# Mutating a nanobody against a bacterial BolA family protein

The target is a bacterial BolA family transcriptional regulator, or possibly one domain of it: MLNHEVKQRIESGIQGAECLVSEFSGGNDHYSVVVIADAFDGQAALKRHRMIMELFQNEMNTGEVHALTIKTFTRQQWENEKQKMAAKPF

The binder is a nanobody (VHH), which starts from this sequence: QLQLVESGGGLVQPGGSLRLSCEASGFTSLIILTGWYRQAPGKQRELVAFIYDDGSTNYADSVKGRFTISRDNAKNTVYLQMNSLRPEDTAIYYCAANGLGGTLLKKYWGKGTPVTVSS

Backbone model:
Amino acid sequence: MLNHEVKQRIESGIQGAECLVSEFSGGNDHYSVVVIADAFDGQAALKRHRMIMELFQNEMNTGEVHALTIKTFTRQQWENEKQKMAAKPF
Amino acid sequence: QLQLVESGGGLVQPGGSLRLSCEASGFTSLIILTGWYRQAPGKQRELVAFIYDDGSTNYADSVKGRFTISRDNAKNTVYLQMNSLRPEDTAIYYCAANGLGGTLLKKYWGKGTPVTVSS
Repeated sequence: MLNHEVKQRIESGIQGAECLVSEFSGGNDHYSVVVIADAFDGQAALKRHRMIMELFQNEMNTGEVHALTIKTFTRQQWENEKQKMAAKPF
Repeated sequence: QLQLVESGGGLVQPGGSLRLSCEASGFTSLIILTGWYRQAPGKQRELVAFIYDDGSTNYADSVKGRFTISRDNAKNTVYLQMNSLRPEDTAIYYCAANGLGGTLLKKYWGKGTPVTVSS
């Protein structure tokens, strides 16, 4: 899949989501995603991952998506994470 | 891998201006934020300014109103405009970026560009 197709699938499949996508193999089959949505509020990490993995069941079965690494945040969690990134000098 | 190359440092008189550039190249990584850090001799590295992927910015109190961070996405370059420079701004200035690459959120560092503010 192309990066924008992965992004669009996630943003369409999860209400209010913003998705950041990086393809890291060069073969359009290994993705790292950061998904930011208040729909994750009150949801355990396992359920958040399942919500995203379910969007790609067919492509994972065919191998079109070989690897999908998922990080999930509410919007507040994402703002906190970005502040940590900026604050760490190393 | 993501590589960061700083340029634009040098010697300038107090009250002068410099513009630093940080060009990103290499592997496709999604950059979440890019920042400028500085380290004076014998001191710890400190945050100067940063810009997020959505264009929002933040500044250390010591540089607010004097320094401006900006980005040109077409050139993959982040700038630090430094105005009204003071001797206490003398430091090595480092570009750093936090990005999504492989399985990790990582911080990538440039090698630094020296800035000296002296009469």

The site on the target has three parts: a strand surface that includes L20, S22 and S32 to V34, a helix carrying W78, E79, K82, M85 and A86, and a tail ending in K88, P89 and F90. The binder meets them with its three variable loops, CDR1, CDR2 and CDR3, and with part of its framework. Residues are numbered sequentially along each chain, without an antibody numbering scheme.

All the structures and binding changes here come from a computer model's assessment of each mutant's interface, and none is measured. Each mutant is built on the best design so far, which we call the template, and is compared with it.

1. In the binder's CDR3, N98 touches target M85, while L100 lies across target L20, S22, S32, V33 and V34 and makes a backbone hydrogen bond to S22. Would the binder bind better or worse after N98F+L100W? Worse, the prediction says, so we keep the starting template. The mutant has no reliable placement on the target. Two bulky rings may be too much for this space, but we cannot tell which mutation is responsible.

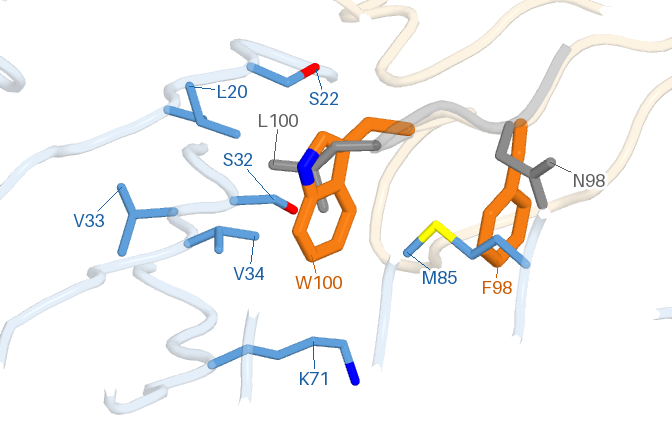
N98F+L100W beside target L20, S22, S32, V34 and M85, with old side chains gray, new ones orange and target residues blue. Dashes in these pictures mark polar contacts in a single prediction; some don't hold up in repeat predictions, and the text doesn't count them.

2. Binder L33, in CDR1, rests against target M85 and A86, and binder K107, in CDR3, hydrogen bonds to the backbone of target M85 and K88. Does L33A+K107M help or harm binding? It harms predicted binding, and the template stays. The model cannot settle on a complex. Alanine offers less nonpolar surface and methionine cannot donate lysine's hydrogen bonds, so either could contribute.

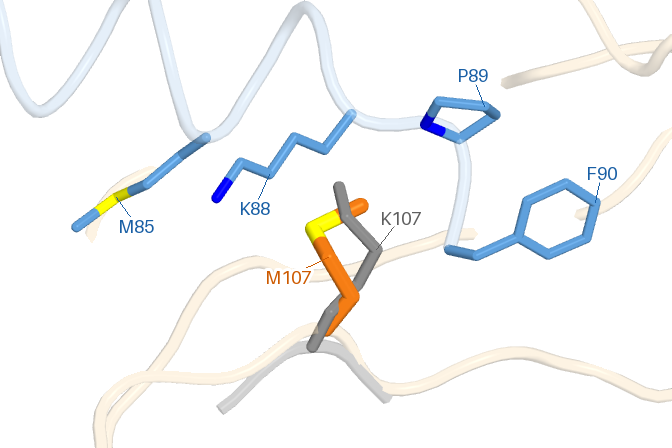
K107M laid onto the template's pose, with target M85, K88, P89 and F90.

3. Take binder L33 alone, on target M85 and A86. Is L33I a good idea or a bad one? Neither, really: computed binding holds steady, and the template keeps leucine. Isoleucine touches target K82 and M85, while neighboring binder I32 loses its contact with M85. The isomer seems to redistribute the packing along the helix without adding to it.

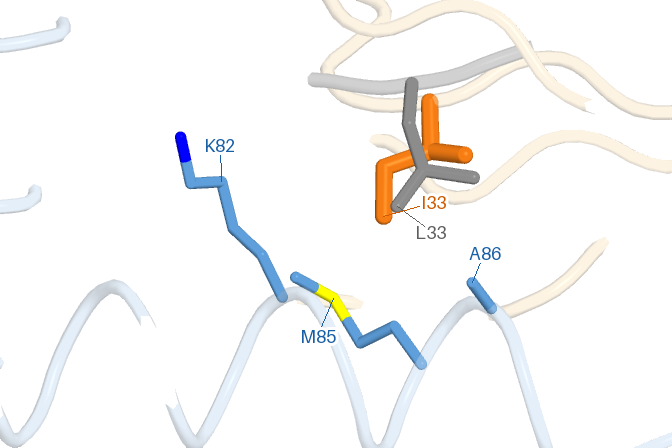
L33I with target K82, M85 and A86.

4. Binder G102, in CDR3, only grazes target F24 and S32. Does G102H compromise binding relative to the template? No, it is predicted to match it, and it is not adopted. Histidine does settle against target F24, as one ring often does against another, but that contact apparently adds little.

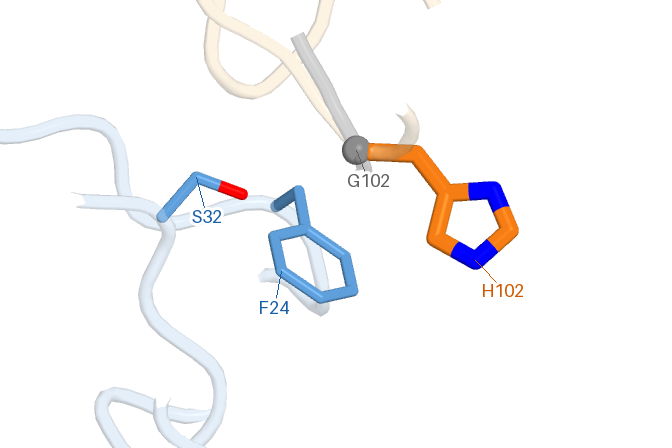
G102H with target F24 and S32.

5. Suppose the same glycine, at the fringe of target F24 and S32, becomes a larger aromatic residue. Would binding be better or worse after G102Y? Neither, it is expected to be similar, so glycine stays. Tyrosine also meets target F24, while binder I32 loses touch with target K82. Position 102 appears to have room for a ring without needing one.

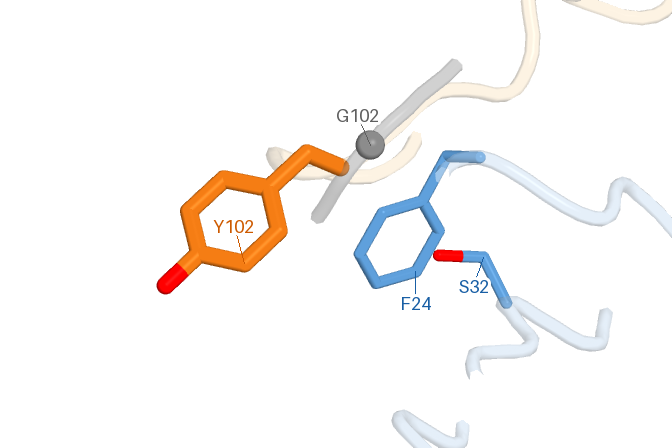
G102Y with target F24 and S32.

6. One step back along the loop, binder G101 brushes target S22. Does G101I help or harm? It harms binding in the model, and we leave it behind. There is no dependable complex to inspect. Glycine allows backbone angles that a branched residue resists, so isoleucine may distort the loop beside binder L100.

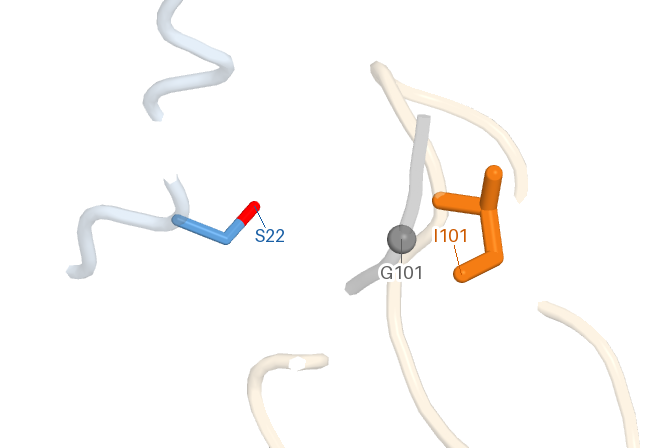
G101I with target S22.

7. Binder F50, in CDR2, covers target A86, and binder K107 bonds to the backbone of target M85 and K88. Is F50L+K107F a good idea or a bad one? A bad one: predicted binding drops, and the template stands. The mutant's position on the target is uncertain. Phenylalanine cannot replace lysine's hydrogen bonds, though losing the ring at position 50 could matter too.

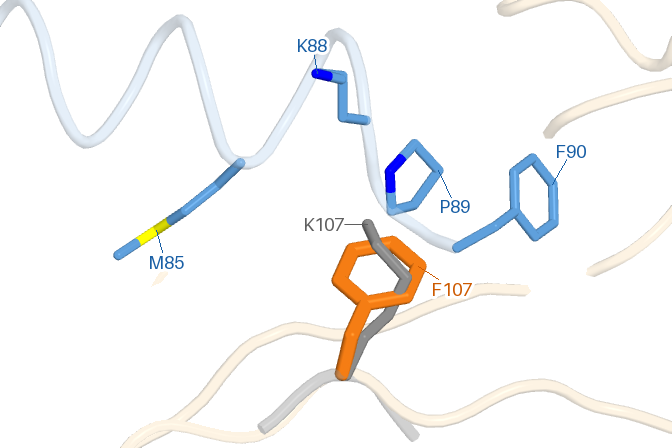
K107F with target M85, K88, P89 and F90.

8. In CDR1, binder I32 nestles against W78, K82 and M85 of the target helix. Does I32P compromise binding? Yes, it is predicted to, so isoleucine remains. No convincing bound arrangement emerges. Proline restricts the backbone and removes its amide hydrogen, which plausibly reshapes the loop where it meets the helix.

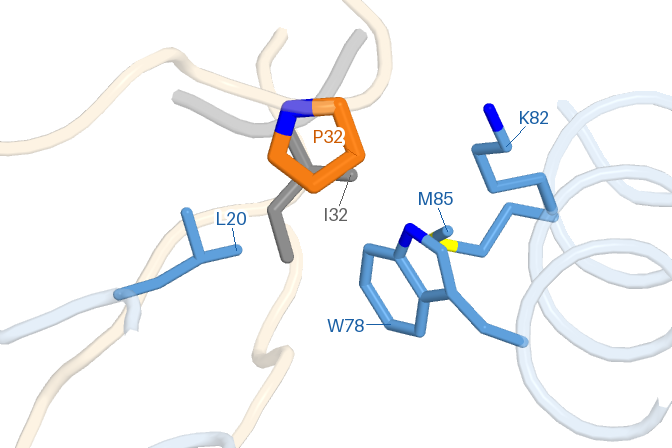
I32P with target L20, W78, K82 and M85.

9. Binder S29, in CDR1, hardly reaches target S22, while binder K107 holds the target backbone at M85 and K88. Would the binder do better or worse with S29A+K107N? Worse, by the computation, and neither mutation is kept. We have no trustworthy contacts to read. Asparagine can donate hydrogen bonds, but it is short and uncharged, so polarity alone may not suffice at 107. An effect of S29A cannot be excluded.

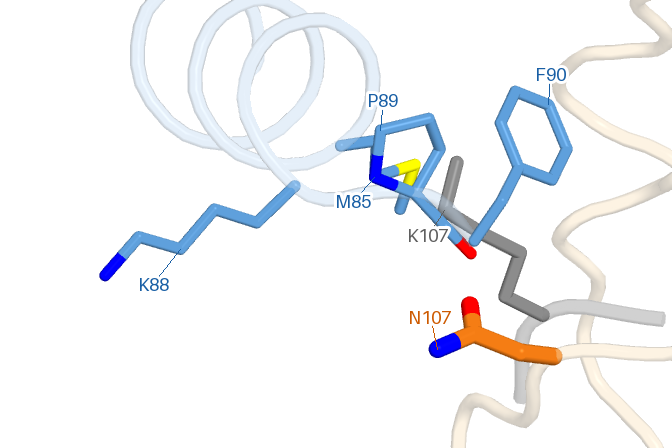
K107N with target M85, K88, P89 and F90.

10. Binder S56, in CDR2, has no consistent contact with the target, and binder G102 skims target F24 and S32. Does S56G+G102I help or harm? Neither, really, in the prediction, and the template is unchanged. G56 makes no steady contact either, and I102 leans on target F24. Elsewhere, binder L33 gains target K82 as binder I32 loses target M85. Once again, reaching F24 seems insufficient for a gain.

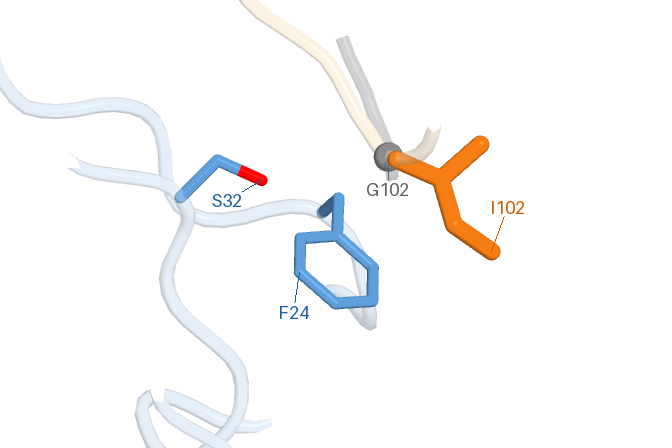
G102I with target F24 and S32.

11. Binder T28, in CDR1, makes no lasting target contact, whereas binder K107 has its bonds to the backbone of target M85 and K88. Is T28Y+K107F a good idea or a bad one? Bad: modelled binding falls, and we keep the template. The model gives no firm placement. The lost lysine is the likelier cause, given what it touches, although a new tyrosine could also disturb CDR1.

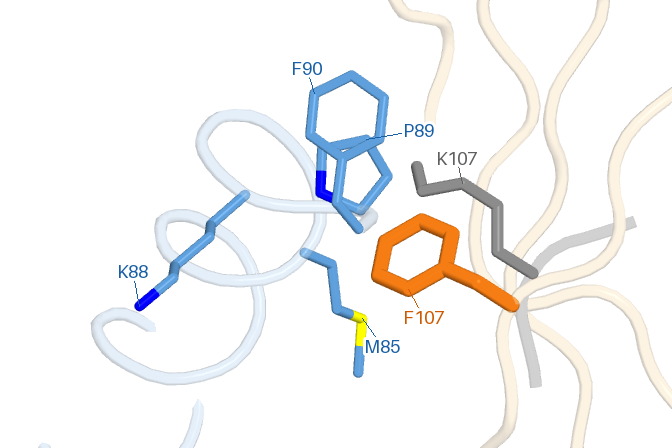
K107F with target M85, K88, P89 and F90.

12. Binder I32 sits on target W78, K82 and M85, and binder T103, in CDR3, has no regular partner. Does I32L+T103R compromise binding? No, its predicted binding matches that of the template, which stays. Leucine only brushes target L20 and W78, and arginine finds no steady contact. The contacts do not explain why thinner packing costs nothing, but perhaps the exact fit at 32 is not critical.

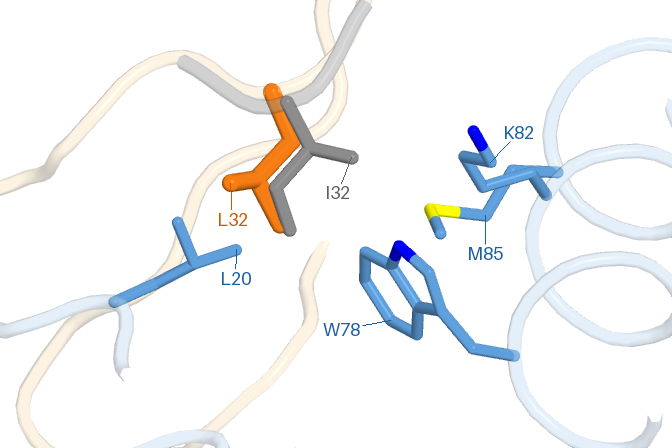
I32L with target L20, W78, K82 and M85.

13. Binder L105, in CDR3, touches target M85. Would binding be better or worse after L105I? Better, the model predicts, and this mutant becomes the template. Isoleucine keeps target M85 and also reaches W78. Binder T103 now touches target F24, while binder W109 loses target F90. As the two side chains are the same size, the gain probably comes from shape, with the earlier branch fitting this nonpolar patch of the helix more closely.

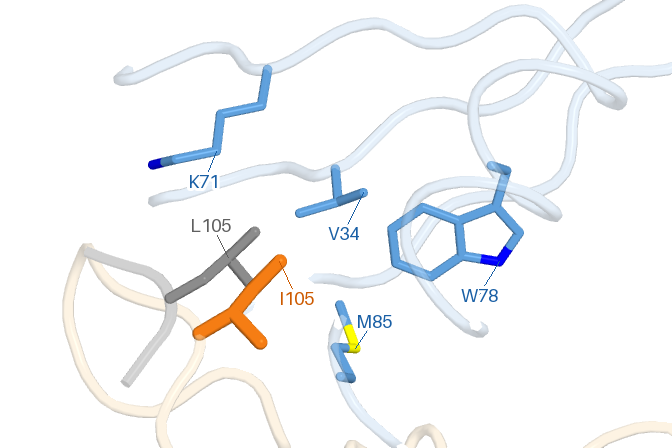
L105I with target V34, K71, W78 and M85.

14. In this template, binder D54 of CDR2 lies near the like charge of target E79. Binder K107 bonds to the backbone of target M85 and K88 and also lies against P89 and F90. Does D54E+K107M help or harm? It harms computed binding, and both mutations are dropped. The complex is too uncertain to interpret. Glutamate retains the negative charge and methionine gives up the hydrogen bonds, so suspicion again falls on position 107, without proof.

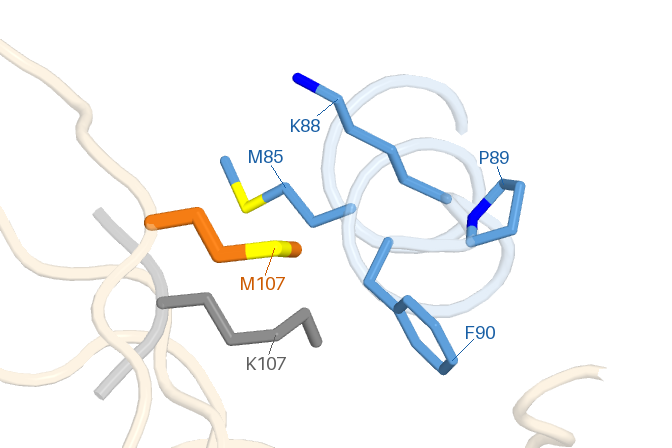
K107M with target M85, K88, P89 and F90.

15. Binder Y52, in CDR2, rests against target K82. Is Y52D a good idea or a bad one? A very good one: predicted affinity rises sharply, and Y52D joins L105I in the template. Aspartate still touches target K82 and now forms a salt bridge with it. Binder L47, F50 and W109 gain contacts with target A86, Q83 and F90 respectively, while binder K107 loses its packing against target P89 and F90. The charge pairing, perhaps helped by this resettling, seems to outweigh placing another acid near target E79.

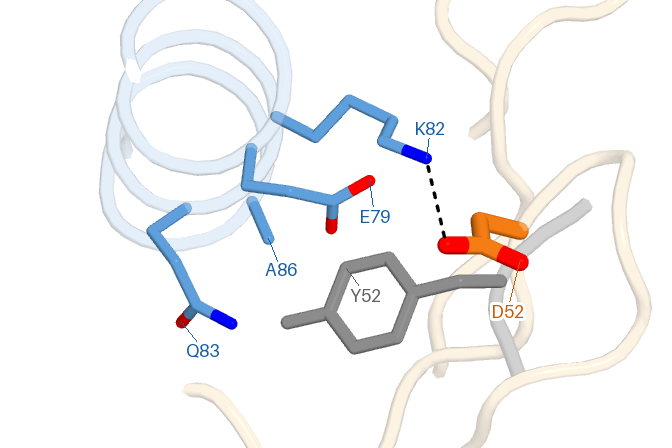
Y52D with target E79, K82, Q83 and A86.

16. Return to binder N98, against target M85. Does N98W compromise binding? No, the prediction puts it level with the template, which keeps asparagine. Tryptophan covers target M85 and A86, and binder R45 gains target F90. However, binder I32 and L33 both lose target K82, and binder K107 loses its hydrogen bond to target M85. The ring appears to fit at its neighbors' expense.

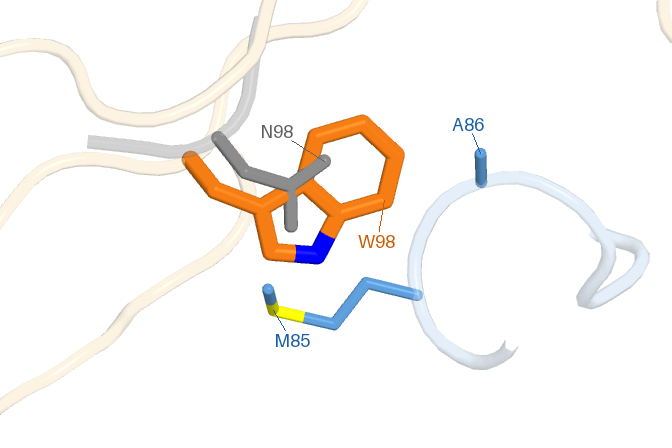
N98W with target M85 and A86.

17. Binder L33 now touches target K82, M85 and A86, and binder G102 makes a backbone hydrogen bond to target S32. Would binding be better or worse after L33I+G102A? Better, as modelled, and both mutations enter the template. Isoleucine keeps the same partners, and alanine meets target F24. Binder D52 stops packing against target K82 but retains the salt bridge. Small adjustments of fit may explain the gain. We cannot assign the credit, since L33I alone is neutral on an earlier template and G102A is not tested alone.

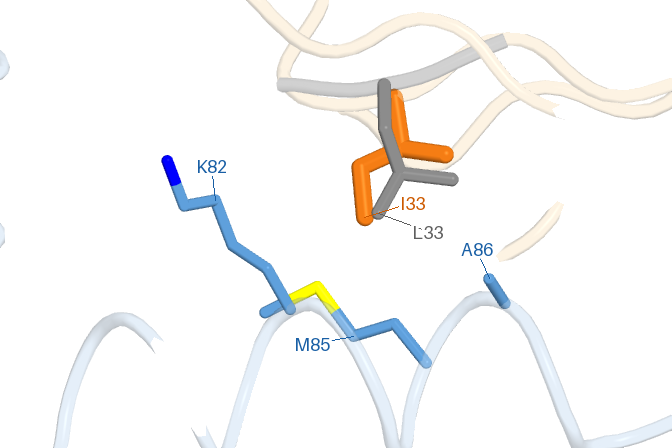
L33I with target K82, M85 and A86.

18. Binder I33 lies on target K82, M85 and A86, and it is now binder G101 that makes a backbone hydrogen bond to target S32. Does I33W+G101Q help or harm? It harms predicted binding severely, and the template stays. Tryptophan keeps target M85 and A86 but loses K82, and Q101 merely grazes target S32, without the bond. Binder I32 trades target K82 for M85, and binder Y37 and F50 lose their packing against target A86 and Q83 respectively. Binder R45 gains target F90 and binder D52 regains packing against target K82, evidently without making up the loss. Crowding at the helix, a disturbed CDR3 backbone or both could be responsible.

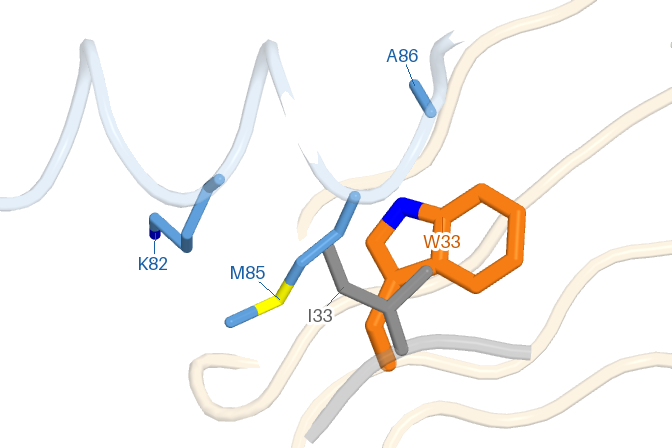
I33W with target K82, M85 and A86.

The best design overall is mutant 17, which carries L33I+Y52D+G102A+L105I and is predicted to bind far better than the start. Its sequence is: QLQLVESGGGLVQPGGSLRLSCEASGFTSLIIITGWYRQAPGKQRELVAFIDDDGSTNYADSVKGRFTISRDNAKNTVYLQMNSLRPEDTAIYYCAANGLGATLIKKYWGKGTPVTVSS

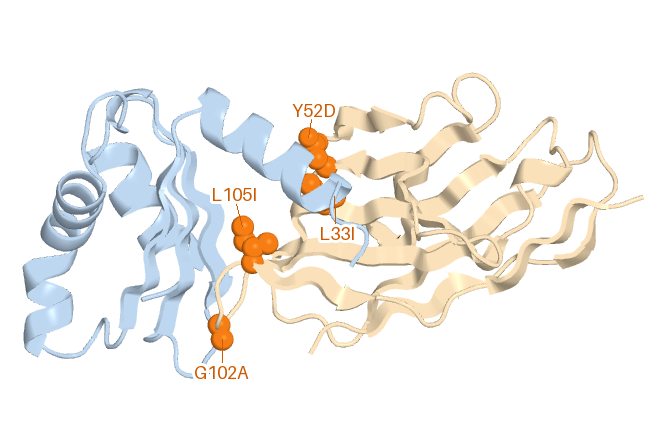
The whole final complex, with the target pale blue, the binder pale orange and the side chains that differ from the start as orange spheres.

So what does this target want from a binder? The final interface is modelled with only moderate confidence, so we can say only what the predictions favor. At the helix, they favor negative charge facing target K82. Aspartate at binder position 52 gives the largest predicted gain, and in the final design binder D52, D53 and D54 all form salt bridges with that lysine, despite the nearby target acids E18 and E79.

Beside those charges, the predictions favor medium-sized, branched nonpolar side chains. Binder I32, I33 and I105 together cover target W78, K82, M85 and A86, with binder L47 and F50 also on A86. Toward the tail, binder K107 hydrogen bonds to the backbone of target M85 and K88, and binder Y37 to that of A86, while the framework's Y37, R45 and W109 surround target P89.

On the strands, the favored design has binder L100 spread over target L20, V21, S22, S32 and V34, binder L104 on target T69 and K71, and a glycine at 101 whose backbone bonds to target S32. Binder position 102, next to target F24, holds alanine and accepts larger residues with no predicted benefit.

The predictions argue against proline at binder position 32 and against replacing G101. They also disfavor every mutant lacking K107, although each carries a second mutation. Tryptophan at 33 or 100 deserves caution on the more limited evidence of one paired mutant each. Added bulk brings no predicted gain in this series, and the improvements come with a matched charge and small changes of shape.